# Side-chain replacements in a minibinder against a deazaflavin-dependent nitroreductase

The binder covered a largely hydrophobic surface of a deazaflavin-dependent nitroreductase family protein: a helical stretch near the N-terminus, the methionine- and proline-rich loop after it, and a neighboring patch from later in the chain. All structures and outcomes described here came from computation, and none was checked by experiment.

Target sequence: MEHSPDTVKPPWYLPWVNMVIIGLHHLGIAMPMPTLTVSGRKSGKPRSTPVSPYEVDGSRYVVAGYARSDWARNAEAAGRGTLTRGRHSEQVRLVALPVSERGPILREFPVKMPHGVSMFLKAGTVENASPEAFEAAAPRCAVFRIEPLG

Starting binder, 73 residues: MSPELRRAAFYARVEAAYMAPAIRRAEDPEDLEEVIEYYASLLREKQGLSEEALEVVRELSRELFRRIREAAR

In silico complex, binder last:
């Protein structure tokens, strides 16, 4: 099982949605990428990564397609960070979920954040875009609950 | 109507205006639903819209897309 062929073409609507985004920018409406900044474990310096926060049952979560990625490791070690969206920032606590609790959160990702699914497919973290495939990825993904730090 | 819901309606109108040529040519109705959900997910992430506001985007987008296709007949 060396690889899964992936000949999926980009959706036909992507260039058109990009034009909508450009149009919104022309009208003065920013579409900022949310970022999470945590202290690097080794350097102590701030490390930022783009994230896609989403809600499940009133709590907010972020996910990493690789549980052992540098940003996931830094986030787990730091236990806190700064969530930024444009000019707004929020200090947050990051609670790493154990494997047994990740599944229900992961299955919501393709429903709530369909624009983010391609990254998981390209990384090989999931076989397809279904909630079931994301739930099955629990051992390979990191999931953090975002809590207000005050 | 709240300011957030008015913004949501505006976002749907901008979407429809920019996408009208593509919406006129779409062959599969499920492709239109896919566009709507993709755009709503971007607004959730980038603008932080509430689920109530996102439902306004979805419902108005469906109506505007329907009008665009009917006008093209």
């Amino acid at each position: 099982m060396e690889h899964s062929p992936d000949t999926v073409k980009p959706p036909w609507y992507l260039p058109w949605v990009n034009m909508v985004i450009i149009g919104l920018h022309h009208l003065g409406i920013a579409m900022p990428m949310p970022t999470l900044t945590v202290s690097g474990r080794k350097s102590g310096k701030p490390r930022s990564t783009p994230v896609s926060p989403y809600e499940v049952d009133g709590s907010r979560y972020v996910v990493a397609g690789y549980a052992r990625s540098d940003w996931a490791r830094n986030a787990e070690a730091a236990g806190r960070g700064t969530l930024t969206r444009g000019r707004h920032s929020e200090q947050v606590r990051l609670v790493a979920l154990p494997v047994s609790e990740r599944g229900p959160i992961l299955r919501e990702f393709p429903v709530k954040m369909p624009h983010g699914v391609s990254m998981f497919l390209k990384a090989g973290t999931v076989e397809n875009a279904s909630p079931e495939a994301f739930e099955a990825a629990a051992p390979r993904c990191a999931v953090f609950r975002i809590e207000p730090l005050g | 109507m709240s300011p957030e819901l008015r913004r949501a309606a505006f976002y749907a109108r901008v979407e429809a205006a920019y996408m009208a040529p593509a919406i006129r040519r779409a062959e599969d109705p499920e492709d239109l639903e896919e566009v709507i959900e993709y755009y709503a997910s971007l607004l959730r992430e980038k603008q932080g819209l509430s689920e109530e506001a996102l439902e306004v985007v979805r419902e108005l987008s469906r109506e505007l897309f329907r009008r665009i296709r009917e006008a093209a007949r």

At the start, the binder's first helix lay along the target from Trp16 to Ile29. Its second helix ran from the target's Trp12 and Tyr13 toward Met31, Met33 and His115. Each mutant was built on, and compared with, the best design so far, called the working design.

1. E15I/M19I ranked far lower than the starting design. Binder Glu15 had only grazed target Val20, whereas Met19 had rested against Trp16, Val17 and Val20. No reliable complex emerged for the mutant. Isoleucine branches close to the backbone and may have fitted where flexible methionine had lain less well, but the replacements were not tested separately.

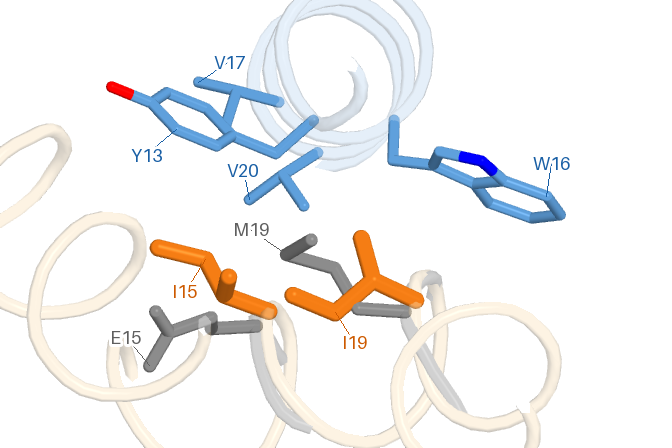
E15I/M19I laid onto the earlier pose, with old side chains in gray, new ones in orange, and target Trp16, Val17 and Val20 in blue. Each close-up shows one of several predicted models, with close polar atoms joined by dashes; some don't hold up in repeat predictions, and the text doesn't count them.

2. F10W/V35I was strongly disfavored by the calculation. Binder Phe10 had touched target Leu27 and Ile29, and Val35 had met Trp12 and Tyr13. Both replacements added bulk while staying hydrophobic. Crowding was a possible cause, though the mutant's placement was too uncertain to show it.

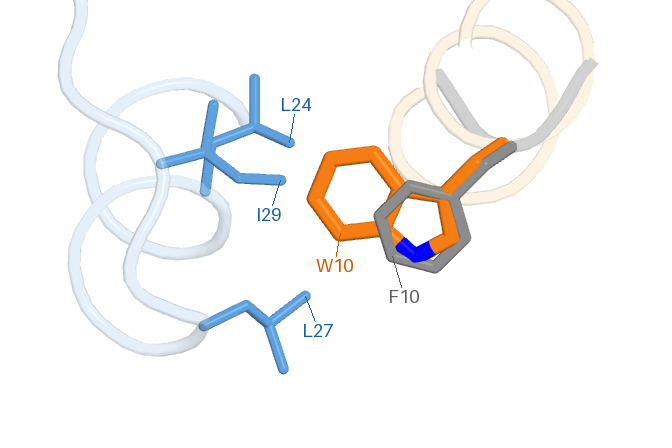
F10W laid onto the earlier pose beside target Leu24, Leu27 and Ile29.

3. E45F/K46Y came out ahead in the prediction and became the working design. Binder Glu45 had hydrogen-bonded to target Ser52, His115 and Arg85; Phe45 gave up those bonds but kept contact with Met113 and His115. Binder Lys46 had lain against target Met31 and Met33, while Tyr46 spread across Pro32, Met33, Pro34 and His115 and took over the bonding to Ser52. Tyrosine plausibly suited this site by offering a ring to the nonpolar loop and a hydroxyl to the serine. Elsewhere, binder Tyr11 gained a hydrogen bond to the backbone of target Ala30, and Asp31 gained one to target Trp12.

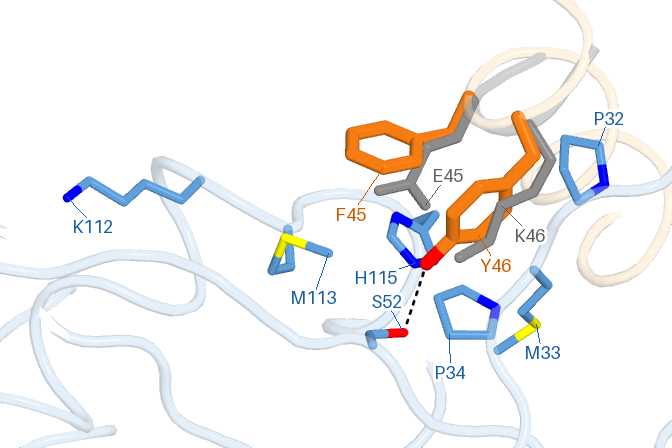
E45F/K46Y, with the old binder laid onto the new pose, near target Pro32, Met33, Pro34, Ser52, Met113 and His115.

4. V35A/L42K fell far behind the working design. Binder Val35 had touched target Tyr13, and Leu42 had sat among Ile21, Met33 and His115. The mutant could not be placed with confidence. Alanine removed nonpolar surface and lysine brought a charge into mostly hydrophobic surroundings, so either could have been responsible.

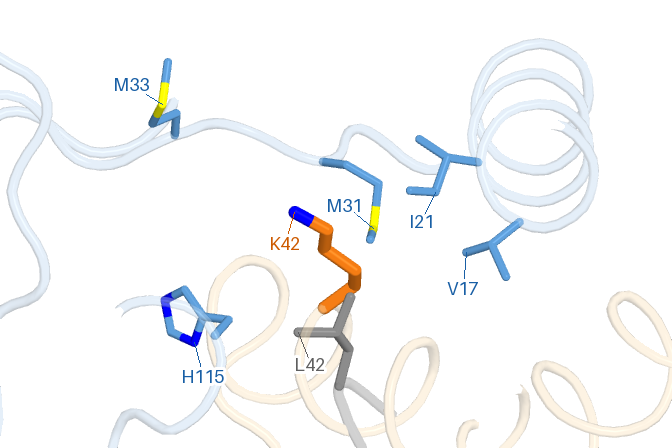
L42K among target Ile21, Met31, Met33 and His115.

5. D31N/F45E was predicted to be deleterious. Binder Asn31 still touched target Trp12 but lacked the hydrogen bond that Asp31 had made. The restored Glu45 found no stable partner, where Phe45 had met target Met113 and His115, and the bonds from binder Tyr46 to Ser52 and Tyr11 to Ala30 also disappeared. Glutamate's failure to recover its original contacts suggested that its role depended on its neighbor at position 46.

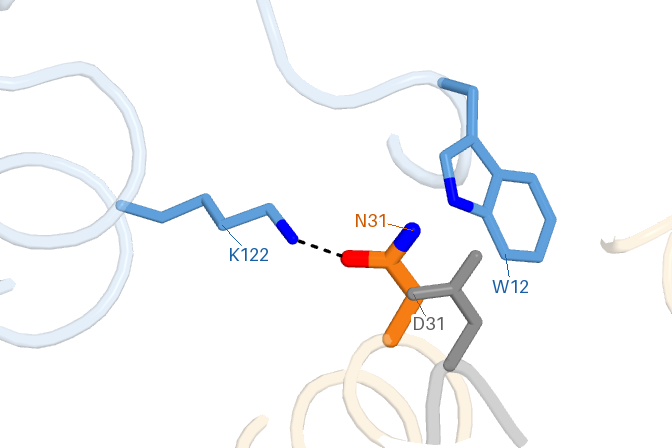
D31N with target Trp12 and Lys122.

6. F10L/Y46E ranked lower. Binder Leu10 kept the contact that Phe10 had made with target Ile29. Glu46, however, reached only Pro32 and Met33 on the target, losing the tyrosine's contacts with Pro34 and His115 and its hydrogen bond to Ser52. Binder Tyr11 also lost its bond to target Ala30. These changes pointed to position 46 as the likelier cause, since a small charged group covers a nonpolar loop poorly.

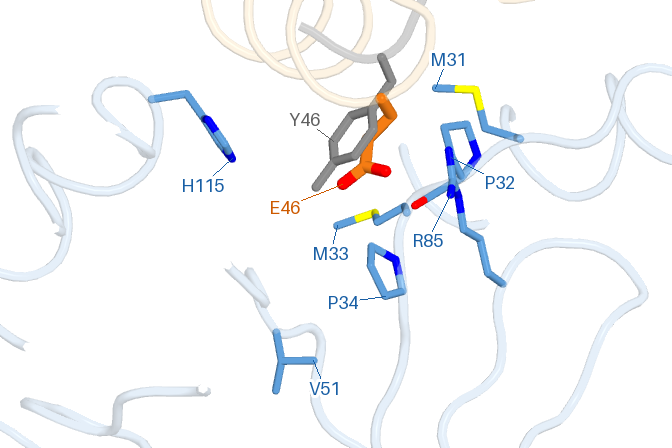
Y46E beside target Pro32, Met33, Pro34 and His115.

7. For F10Y/M19K/A22R, the calculation was sharply unfavorable. Binder Phe10 had met target Ile29, Met19 had covered Trp16, Val17 and Val20, and Ala22 had nestled against Trp12 and Trp16. No dependable arrangement was found afterward. Placing lysine and arginine on this greasy face may have been costly, because charged groups resist being shielded from water.

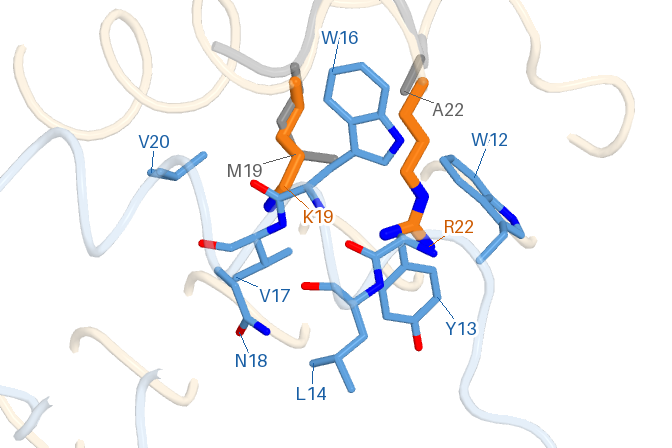
M19K and A22R laid onto the earlier pose near target Trp12, Trp16, Val17 and Val20.

8. E15D/Y39L/L42Y came out well behind. Binder Glu15 had brushed target Val20, Tyr39 had leaned on that same valine, and Leu42 had filled the space by Ile21, Met33 and His115. The mutant had no trustworthy binding mode. Moving the aromatic bulk from position 39 to 42 might have left a gap at one site and crowded the other.

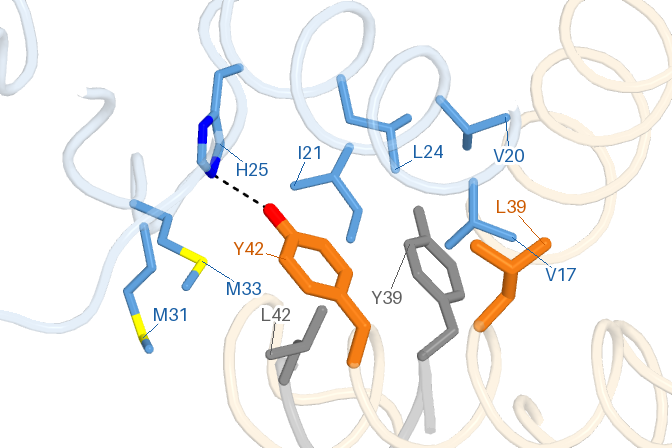
Y39L and L42Y with target Val20, Ile21, Leu24 and Met33.

9. V14W/Y38K/F45Q ranked much lower. Binder Val14 had touched target Leu24, Tyr38 had spanned Leu14, Val17 and Met119, and Phe45 had adjoined Met113 and His115. This mutant enlarged a small side chain and swapped both rings for polar chains. Its position on the target was unresolved, leaving the individual effects unknown.

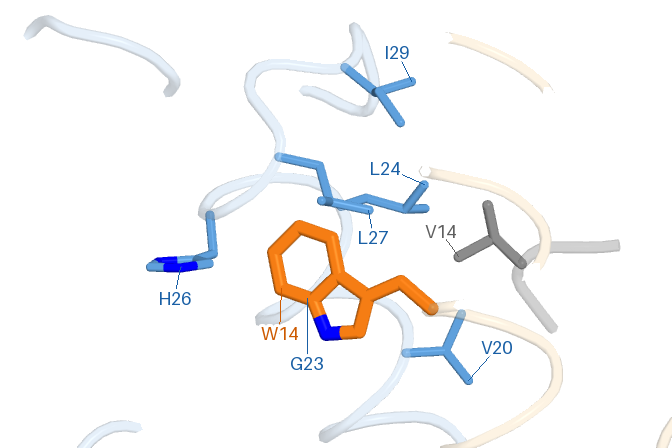
V14W laid onto the earlier pose near target Val20, Gly23, Leu24 and Leu27.

10. Y11F/L43I was predicted to be highly deleterious. Binder Tyr11 had contacted target Leu24 and Ile29 and bonded to the Ala30 backbone, while Leu43 had rested on Met31. Although both replacements looked conservative, they yielded no convincing complex. Phenylalanine lacks the hydroxyl that probably made the bond, and isoleucine has a different shape and is somewhat less suited to helices than leucine.

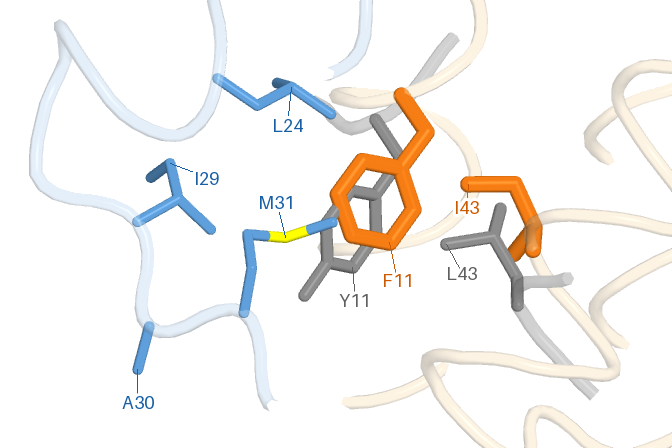
Y11F/L43I beside target Leu24, Ile29, Ala30 and Met31.

11. V14M/Y18L was predicted to be about neutral and was not carried forward. Binder Met14 touched target Leu24 just as valine had. Leu18 kept target Val20 but gave up the tyrosine's contacts with Met19 and Gly23, and binder Tyr11 slipped away from target Ile29. These positions appeared to accept other hydrophobic shapes, although a gain at one could have masked a loss at the other.

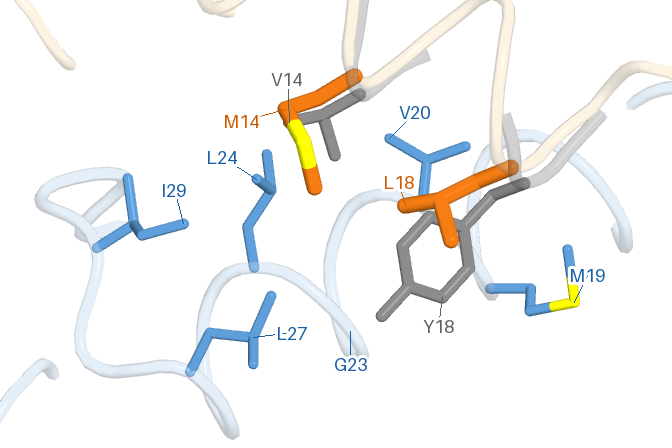
V14M/Y18L with target Met19, Val20, Gly23 and Leu24.

12. The calculation heavily disfavored E34Y/Y38T. Binder Glu34 had lain by target Tyr13 and Lys122, and Tyr38 had reached Leu14, Val17 and Met119. The model could not settle on a placement for the mutant. Threonine was probably too short to stand in for the ring, while position 34 lost a negative charge beside a target lysine.

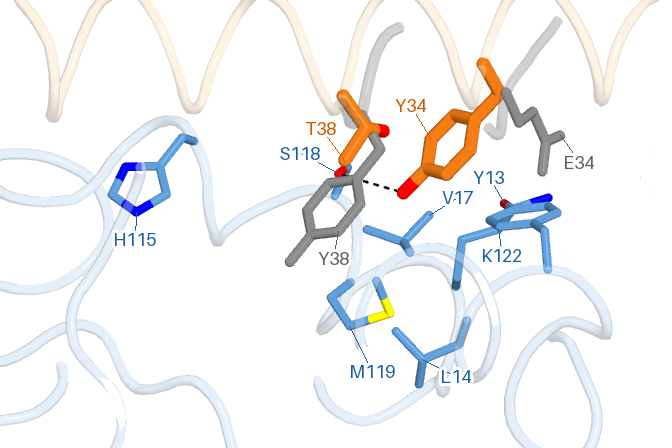
E34Y/Y38T near target Tyr13, Leu14, Val17, Met119 and Lys122.

13. F45E/Y46F/Q47E dropped far down the ranking. Binder Phe45 had met target Met113 and His115, Tyr46 had bonded to Ser52, and Gln47 had bonded to the Ala30 backbone while touching Met31 and Pro32. No credible complex remained to inspect. Chemically, the replacements removed the hydrogen-bond donors at positions 46 and 47 and set negative charges beside a mostly nonpolar surface.

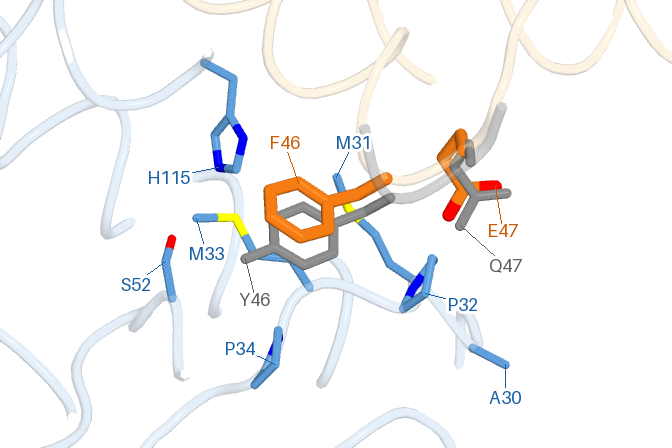
Y46F and Q47E with target Ala30, Met31, Pro32, Ser52 and His115.

14. E34I/Q47E finished far behind in the prediction. Binder Glu34 had neighbored target Tyr13 and Lys122, and Gln47 had bonded to the Ala30 backbone. Isoleucine cannot pair with a lysine's charge, and glutamate cannot normally donate a hydrogen bond to a backbone carbonyl. Either loss might have mattered, but the mutant's pose was too doubtful to tell.

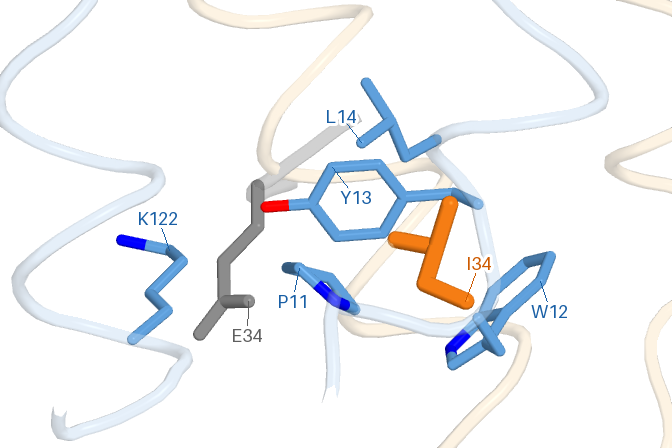
E34I laid onto the earlier pose near target Trp12, Tyr13 and Lys122.

15. F10L/E15Q/A26R ranked far higher and became the working design. Binder Leu10 retained target Ile29, and Gln15 settled against Val20, which glutamate had only skimmed. In the binder's loop, Arg26 touched target Trp12, as alanine had. New contacts joined binder Val14 to target Leu27, Met19 to Trp12 and Tyr46 to Met31, while binder Met19 left Val17 and Asp31 lost its hydrogen bond to Trp12. Neutral glutamine may have suited the nonpolar valine better, and arginine can lie favorably against a tryptophan ring. Still, these modest shifts did not fully explain so large a gain, and no replacement could be credited alone.

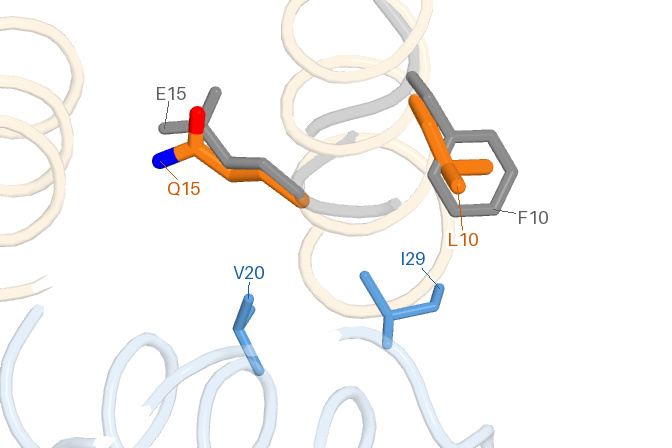
F10L and E15Q beside target Val20 and Ile29.

16. A22M/L43M/Y46P was strongly disfavored. Binder Ala22 had fitted against target Trp12 and Trp16, Leu43 against Met31, and Tyr46 across Met31 to Pro34, His115 and Ser52. The mutant gave no reliable structure for the complex. Proline removed the broad ring and probably distorted the binder's second helix, though the methionines may also have contributed.

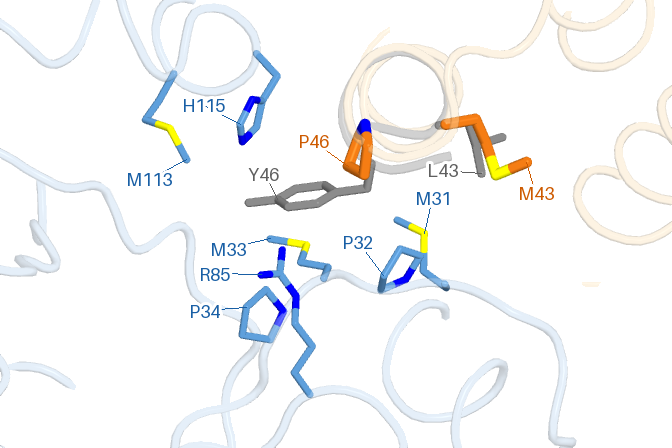
L43M and Y46P laid onto the earlier pose near target Met31, Pro32, Met33, Pro34 and His115.

The best design overall was mutant 15, carrying F10L/E15Q/A26R/E45F/K46Y. It ranked far above the starting binder, and its interface was predicted with confidence.

Final sequence: MSPELRRAALYARVQAAYMAPAIRRREDPEDLEEVIEYYASLLRFYQGLSEEALEVVRELSRELFRRIREAAR

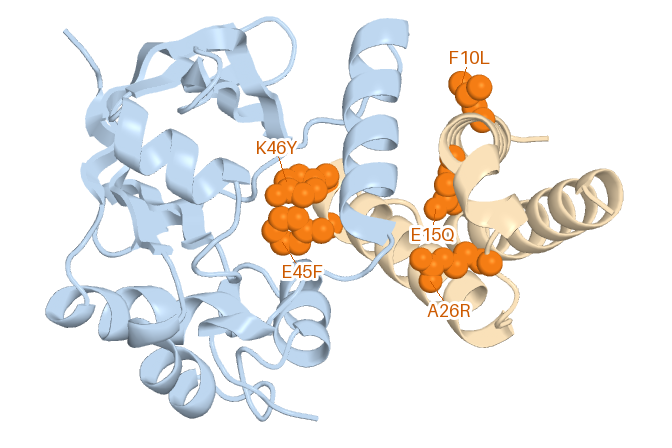
The whole final complex, with the target in pale blue, the binder in pale orange and the side chains that differ from the start as orange spheres.

Against the target's N-terminal helical stretch, the predictions favored a mostly uncharged, hydrophobic binder face. Binder Leu10, Tyr11 and Val14 covered target Leu24, Leu27 and Ile29, while Gln15, Tyr18, Met19 and Tyr39 surrounded Val20. Binder Met19, Ala22 and Val35 met the aromatic patch of target Trp12, Tyr13 and Trp16, and Tyr38 lay over Tyr13 and Val17. Positions 10, 14 and 18 appeared to allow some variation in hydrophobic shape.

At the target's loop and the His115 patch, the predictions favored leucines at binder positions 42 and 43 and aromatic rings at 45 and 46. Polar groups were best kept where they had a partner: binder Tyr46 with target Ser52, Tyr11 and Gln47 with the Ala30 backbone, and Glu34 in a salt bridge with Lys122. Binder Arg26 was also accommodated beside target Trp12.

The changes to avoid were those found in disfavored mutants: charges at binder positions 19, 22, 42 and 45 to 47, loss of the ring at 38 or 46, removal of the partnered polar groups, tryptophan at 10 or 14, and proline within the second helix. Because every mutant combined replacements, these preferences remained inferences about predicted binding.